Target, a squalene cyclase N-terminal domain-containing protein from lamiids (possibly a single domain of it): MDDGRITISAYDTAWIALIEDVNGSDNPQFPSSLQWIIDNQLPDGSWGEAHFCPYDRLLNTLACVIALKSWTTHEDKIAEGIAIIKTLLDMCKLENVESMICGFEVIFPALLERARNLGIEIPSDTPFVKEICAARDLKFERCSNRSKISLVCASREKL

Starting binder, a nanobody (VHH) of 116 residues: EVQLVESGGGLVQAGGSLRLFCAASGFTFSLNIMAWLRQAPGKRREWVALIAFSGNTVYADSVKDRFTISRDNAKNTVSLQMNSLKPEDTAIYFCARHDLSQETLWGQGTQVTVSS

The two are predicted to dock like this:
Amino acid sequence: MDDGRITISAYDTAWIALIEDVNGSDNPQFPSSLQWIIDNQLPDGSWGEAHFCPYDRLLNTLACVIALKSWTTHEDKIAEGIAIIKTLLDMCKLENVESMICGFEVIFPALLERARNLGIEIPSDTPFVKEICAARDLKFERCSNRSKISLVCASREKL
Amino acid sequence: EVQLVESGGGLVQAGGSLRLFCAASGFTFSLNIMAWLRQAPGKRREWVALIAFSGNTVYADSVKDRFTISRDNAKNTVSLQMNSLKPEDTAIYFCARHDLSQETLWGQGTQVTVSS
């Protein structure tokens, strides 16, 4: 079947862009990935696929903002991204959690912590953020090992 | 305990092919970027290929179109198919994991030698 729509994952690209030159030159190892982020911000300041899902848009946008901030570049794009993240958080409701990707409750809090360490101000005292972090903590408590995270991600991979 | 174990290295003639394997354990494999790096004698380490969470791949220009990285999340393995090998590809090849905290873990490496 024709799946000619090959979509580059903004989330994957952001993480690749974060990789530093292995020889310690304080430059990105993969500068084309960083350039892709620079070139592919959406008109509303977010990153992601054309089909809108607020949870996916939130992850993609936050990852790209972190990548730009980590390299201290394109501060106007960072500011636009932070602004739309605040809007996306208001759109993310716990009643629609079925549209979340597998592992969102592990990935999103980790991205928030990284953003905080970079001085990116994201509202973290919202009911959505608190419930996602509580869900992460509850998952770890109920599972005597860390395989529960793997099961969640494996479900997505099978979809 | 987190471990990365490389295998599949060896001696091969220029123009030949080789497939490297990396077995991973002790972490949530599918939540990690997996990569191959190499270090030739007297040279600094360089990135060769990586494969990210959604399957997005990146290659060094020197190996593009000759090498293919892939991952098998069911077996917790990453592999590197190396075709059209050149003497310049001679190096120790390392498997690497890049996790959500951006920590990089390396394996012990496997030697690849490409003879003229």

The site centres on a target helix carrying Tyr11, Asp12, Trp15 and Ile16, followed by a loop with Ile19, Val22, Asn23 and Phe30. Target Ile107 and Arg114 lie on another helical stretch. In the starting design, the binder's CDR2 covers target Asp12, Ile16 and Phe30, CDR3 reaches target Trp15, Ile19 and Arg114, and the framework rests against target Val22 and Asn23. Numbering runs sequentially along each chain and follows no antibody scheme.

All structures and outcomes here are computed from predicted models of the interface, and none is measured. Each mutant is built on the current lead, the best binder up to that point, and compared with it.

With leucine in place of Phe53 in CDR2, the nanobody is expected to bind about as well as before, so the starting design remains the current lead. Phenylalanine lies against target Tyr11 and Trp15 and makes a backbone hydrogen bond to target Asp12. Leucine keeps only the Tyr11 contact, and the contacts do not explain why the losses cost so little.

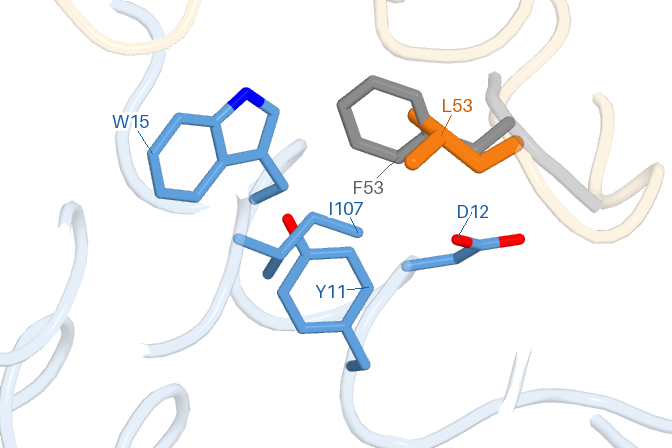
Leucine (orange) in place of binder Phe53 (gray), with target Tyr11, Asp12, Trp15 and Ile107 in blue. Throughout, dashed lines are the polar contacts of just the one model drawn; the text goes by what most predictions agree on, which may be fewer bonds.

Asparagine in place of Leu50 in CDR2 is expected to make a much weaker binder and is dropped. Leucine sits against target Ile16 and Phe30, whereas the mutant cannot be placed on the target with confidence. A polar amide is probably a poor match for this hydrophobic patch.

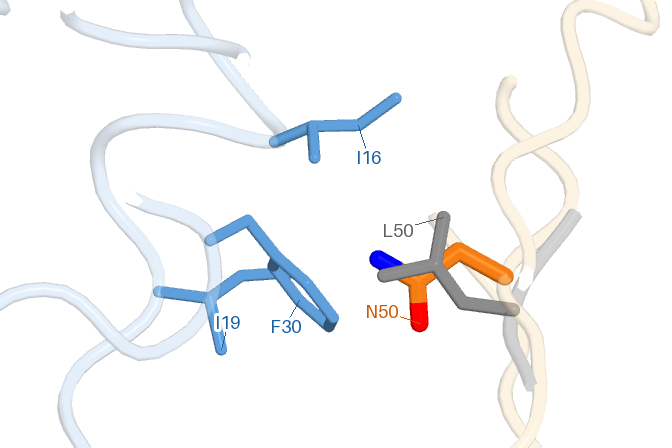
Asparagine in place of binder Leu50, with target Ile16, Ile19 and Phe30.

Histidine in place of Asn56 in CDR2 leaves expected binding about level and is not kept. Asparagine touches target Asp12, while histidine meets target Ile8 and Ile16 as the binder shifts. One set of contacts seems to be traded for another of similar worth.

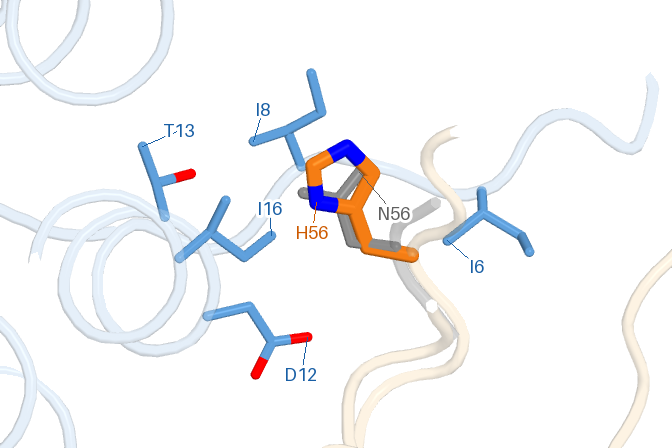
Histidine in place of binder Asn56, with target Ile6, Ile8, Asp12, Thr13 and Ile16.

A mutant with glycine in place of Ser30 in CDR1 and leucine in place of His98 in CDR3 is expected to be a weaker binder, and neither mutation is kept. Position 30 has no stable target contact in either form. Histidine rests on target Ile19, but leucine finds no lasting partner. The binder moves, bringing its Leu100 onto target Arg114 and taking its Phe53 off target Tyr11. The lost packing may be responsible, though a more flexible CDR1 could also contribute.

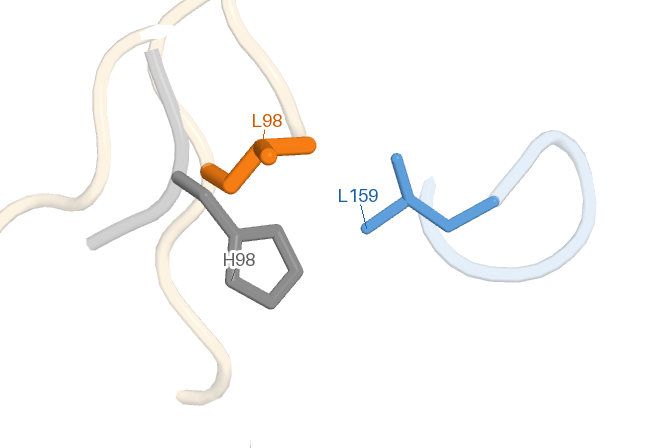
Leucine in place of binder His98, with the old binder laid onto the new pose and target Leu159 drawn.

Serine in place of Gly55 in CDR2 is expected to give neither a stronger nor a weaker binder, and the current lead stands. Although the pose changes, both residues only graze target Asp12, so the added hydroxyl appears to find little to do.

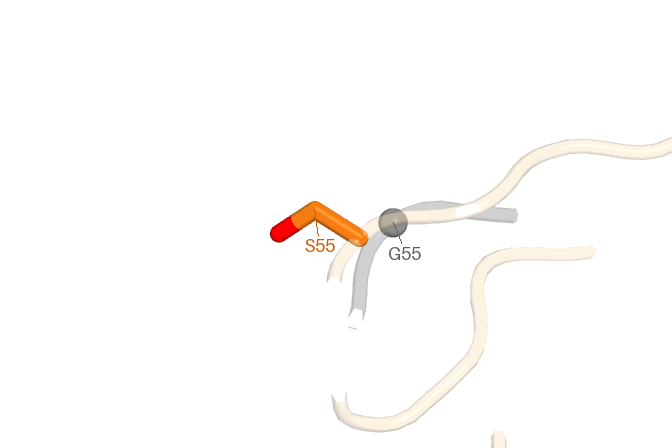
Serine in place of binder Gly55, with no target residue near enough to be drawn.

With glutamate in place of Ser54 in CDR2, the nanobody is expected to be a stronger binder and becomes the current lead. Serine hydrogen-bonds to target Asp12 through both side chain and backbone. Glutamate keeps the backbone bond, packs against target Ser9 and Asp12, and hydrogen-bonds to Ser9. In the adjusted pose, binder Gly55 adds a backbone bond to target Asp12. These gains apparently outweigh the repulsion from putting two negative charges close together.

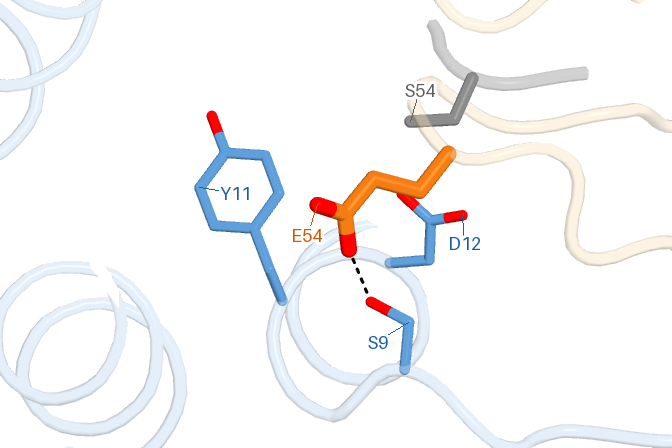
Glutamate in place of binder Ser54, with target Ser9, Tyr11 and Asp12.

A much weaker binder is expected from glycine in place of Val58 in CDR2, so valine stays. It covers target Ile16 and Phe30, where glycine holds no steady contact. As the binder shifts, its Trp47 loses a hydrogen bond to target Gln29 and its Phe53 leaves target Trp15. Removing the whole side chain probably both uncovers the hydrophobic patch and loosens the backbone.

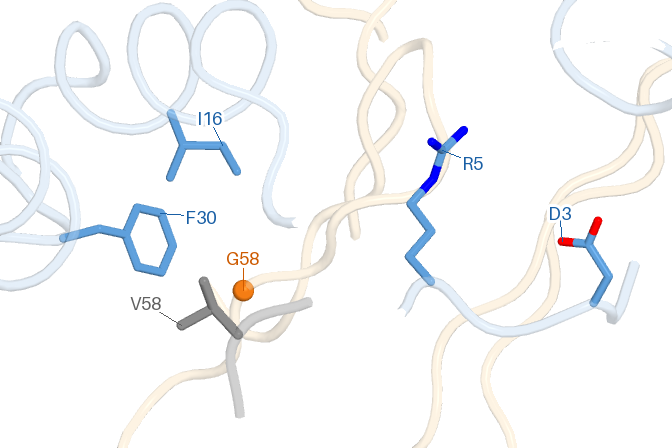
Glycine in place of binder Val58, with target Asp3, Arg5, Ile16 and Phe30.

Valine in place of Ile33 in CDR1 is expected to make a weaker binder and is set aside. Both side chains touch target Trp15, but the pose changes and binder Phe53 loses its own contact with that ring. The extra carbon of isoleucine may help seat the neighbouring loop.

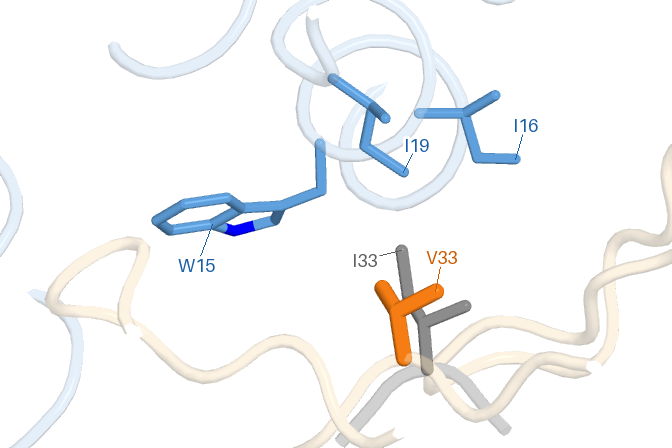
Valine in place of binder Ile33, with target Trp15, Ile16 and Ile19.

The mutant with tyrosine in place of both Leu50 in CDR2 and Leu100 in CDR3 is expected to be a much weaker binder and is discarded. Position 50 keeps target Phe30 but exchanges target Ile16 for Ile19. Position 100 keeps target Trp15 and a backbone bond to target Arg114, and adds target Ala110. Binder Thr28 now reaches target Cys153, but framework Arg44 loses a hydrogen bond to target Asn23 and framework Trp106 leaves target Val22. The larger rings may push the framework out of position, though their separate effects are unknown.

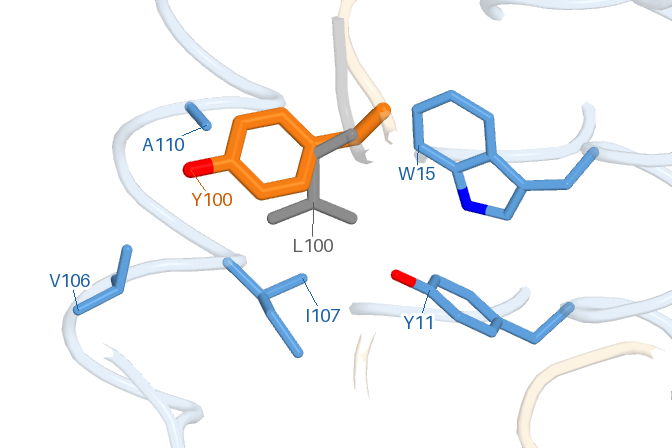
Tyrosine in place of binder Leu100, with target Tyr11, Trp15, Val106, Ile107 and Ala110.

Combining tyrosine in place of Val58 with leucine in place of His98 is expected to give a far weaker binder, leaving the current lead unchanged. Tyrosine still covers target Ile16 and Phe30, but position 98 moves from target Ile19 to Leu159. Binder Trp47 and Leu100 gain target Leu159 and Leu111 respectively, while framework Leu37 and Arg44 let go of target Val22 and Asn23. The new contacts seem a poor exchange for the hold on that loop, and either mutation could be the cause.

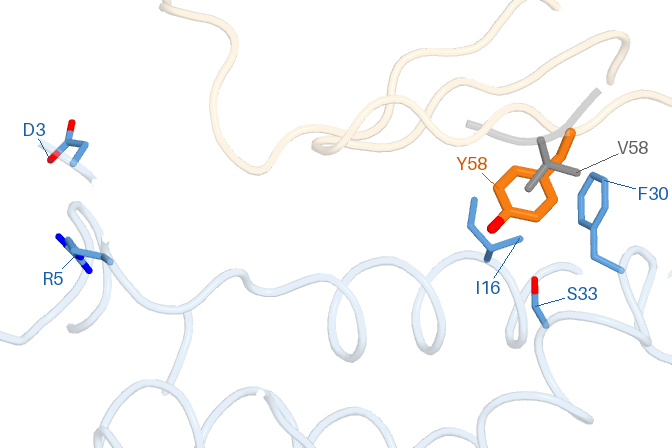
Tyrosine in place of binder Val58, with target Asp3, Arg5, Ile16, Phe30 and Ser33.

With alanine in place of Val58 and leucine in place of Gln102 in CDR3, the mutant is expected to be a stronger binder, and both mutations join Glu54 in the current lead. Alanine keeps target Phe30 but loses target Ile16 in this model. Glutamine touches only target Trp15, whereas leucine also reaches target Leu18 and Arg114. The binder shifts, so that its Leu100 gains target Ile107 and Ala110 while its framework gives up some contacts with target Val22 and Asn23. Broader hydrophobic packing by CDR3 is a plausible explanation, but neither mutation is tested alone.

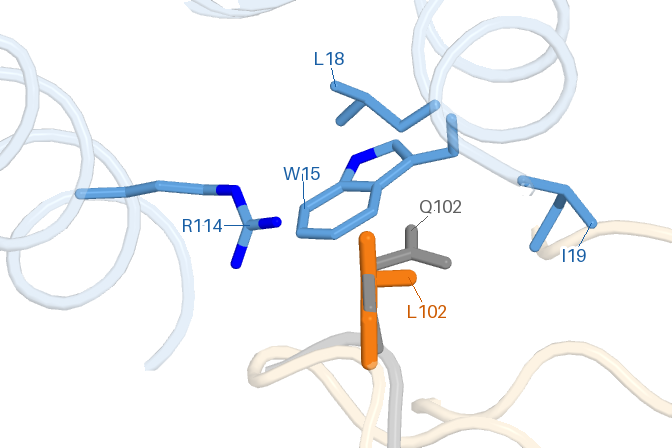
Leucine in place of binder Gln102, with target Trp15, Leu18, Ile19 and Arg114.

Expected binding is essentially unchanged by asparagine in place of Ser101 in CDR3, so serine is retained. Each of these small polar residues only brushes target Arg114, which suggests that neither side chain contributes much.

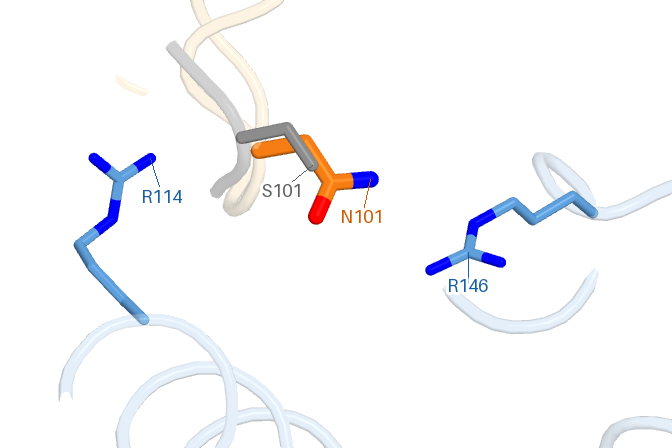
Asparagine in place of binder Ser101, with target Arg114 and Arg146.

Isoleucine in place of His98 is expected to make a much stronger binder, and this mutant becomes the current lead. Both residues lie against target Ile19, but the pose adjusts and framework Trp47 gains a hydrogen bond to the backbone of target Glu20. An aliphatic side chain probably suits Ile19 better than a polar ring does. Shape or context may matter too, since leucine loses that contact in both earlier double mutants, which were built on different leads.

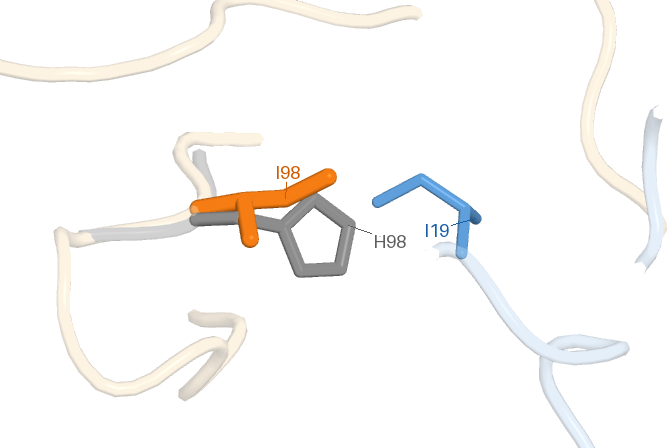
Isoleucine in place of binder His98, with target Ile19.

With proline in place of Thr57 in CDR2, the nanobody is expected to be a comparable binder, and the mutation is not carried forward. Either residue makes only glancing contact with target Ile16. Binder Leu100 picks up target Val106, with no clear predicted benefit.

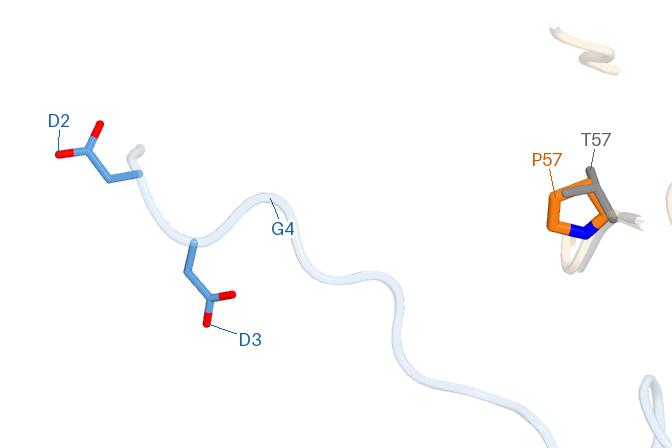
Proline in place of binder Thr57, with target Asp2, Asp3 and Gly4.

Threonine in place of Gly26 in CDR1 is expected to yield a weaker binder, so glycine stays. Glycine skims target Val152, and threonine has no consistent partner. Further away, binder Ile98 loses target Ile19 and binder Leu102 loses target Leu18. Glycine allows backbone shapes that threonine resists, so the effect may pass indirectly from CDR1 to CDR3.

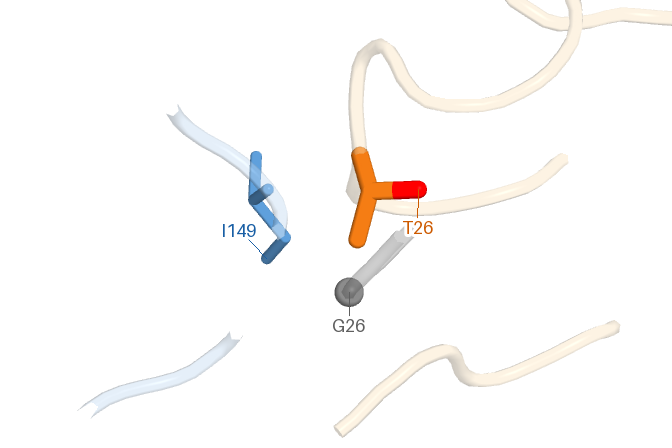
Threonine in place of binder Gly26, with the old binder laid onto the new pose and target Ile149 drawn.

A mutant carrying tyrosine in place of Phe53 and isoleucine in place of Thr57 is expected to be a much weaker binder and is not adopted. Tyrosine keeps target Tyr11 and the backbone bond to target Asp12, but leaves target Trp15 for target Ile101 and a hydrogen bond to the backbone of target Cys102. Position 57 loses its faint contact with target Ile16. In the shifted pose, binder Trp47 trades its bond to target Glu20 for contacts with target Gln29 and Phe30, and binder Asn56 bonds to target Thr13. Binder Ala58 loses target Ile16, which it touches in the current lead. The new hydrogen bonds apparently fail to make up for these losses, and neither mutation can be singled out.

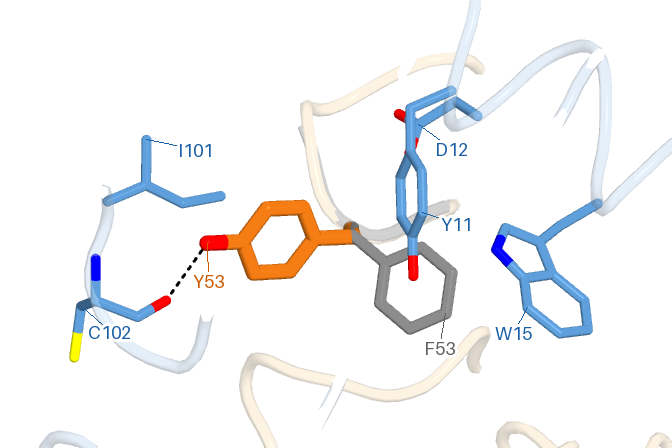
Tyrosine in place of binder Phe53, with target Tyr11, Asp12, Trp15, Ile101 and Cys102.

The best design overall has glutamate in place of Ser54, alanine in place of Val58, isoleucine in place of His98 and leucine in place of Gln102. Its interface is predicted with confidence, and it is expected to be a much stronger binder than the starting nanobody.

Final binder: EVQLVESGGGLVQAGGSLRLFCAASGFTFSLNIMAWLRQAPGKRREWVALIAFEGNTAYADSVKDRFTISRDNAKNTVSLQMNSLKPEDTAIYFCARIDLSLETLWGQGTQVTVSS

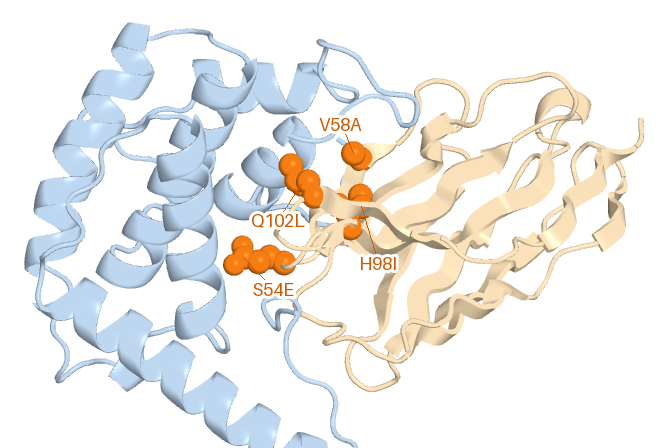
The whole final complex, with the target in pale blue, the binder in pale orange and the side chains that differ from the start as orange spheres.

Against this target, the predictions favor hydrophobic packing by moderately sized side chains, bordered by hydrogen bonds. Binder Ile98 on target Ile19 gives the clearest single gain. Binder Leu50 and Ala58 together cover target Ile16, Ile19 and Phe30, while binder Phe53, Leu100 and Leu102 surround target Trp15, although leucine serves about equally at position 53. At the polar edge, the backbone of binder residues 53 to 56 bonds to target Asp12, and glutamate at 54 reaches target Ser9. Framework Leu37, Arg44, Arg45 and Trp47 hold the target loop from Glu20 to Asn23, with a salt bridge between binder Arg44 and target Asp21.

The predictions disfavor a polar amide at binder position 50, glycine at 58, the shorter valine at 33 and threonine at 26. Tyrosine at 50, 53, 58 or 100 and leucine at 98 also call for caution, though each appears only in double mutants. A new contact is best judged by what happens across the whole interface, since the shift that creates it can undo packing elsewhere.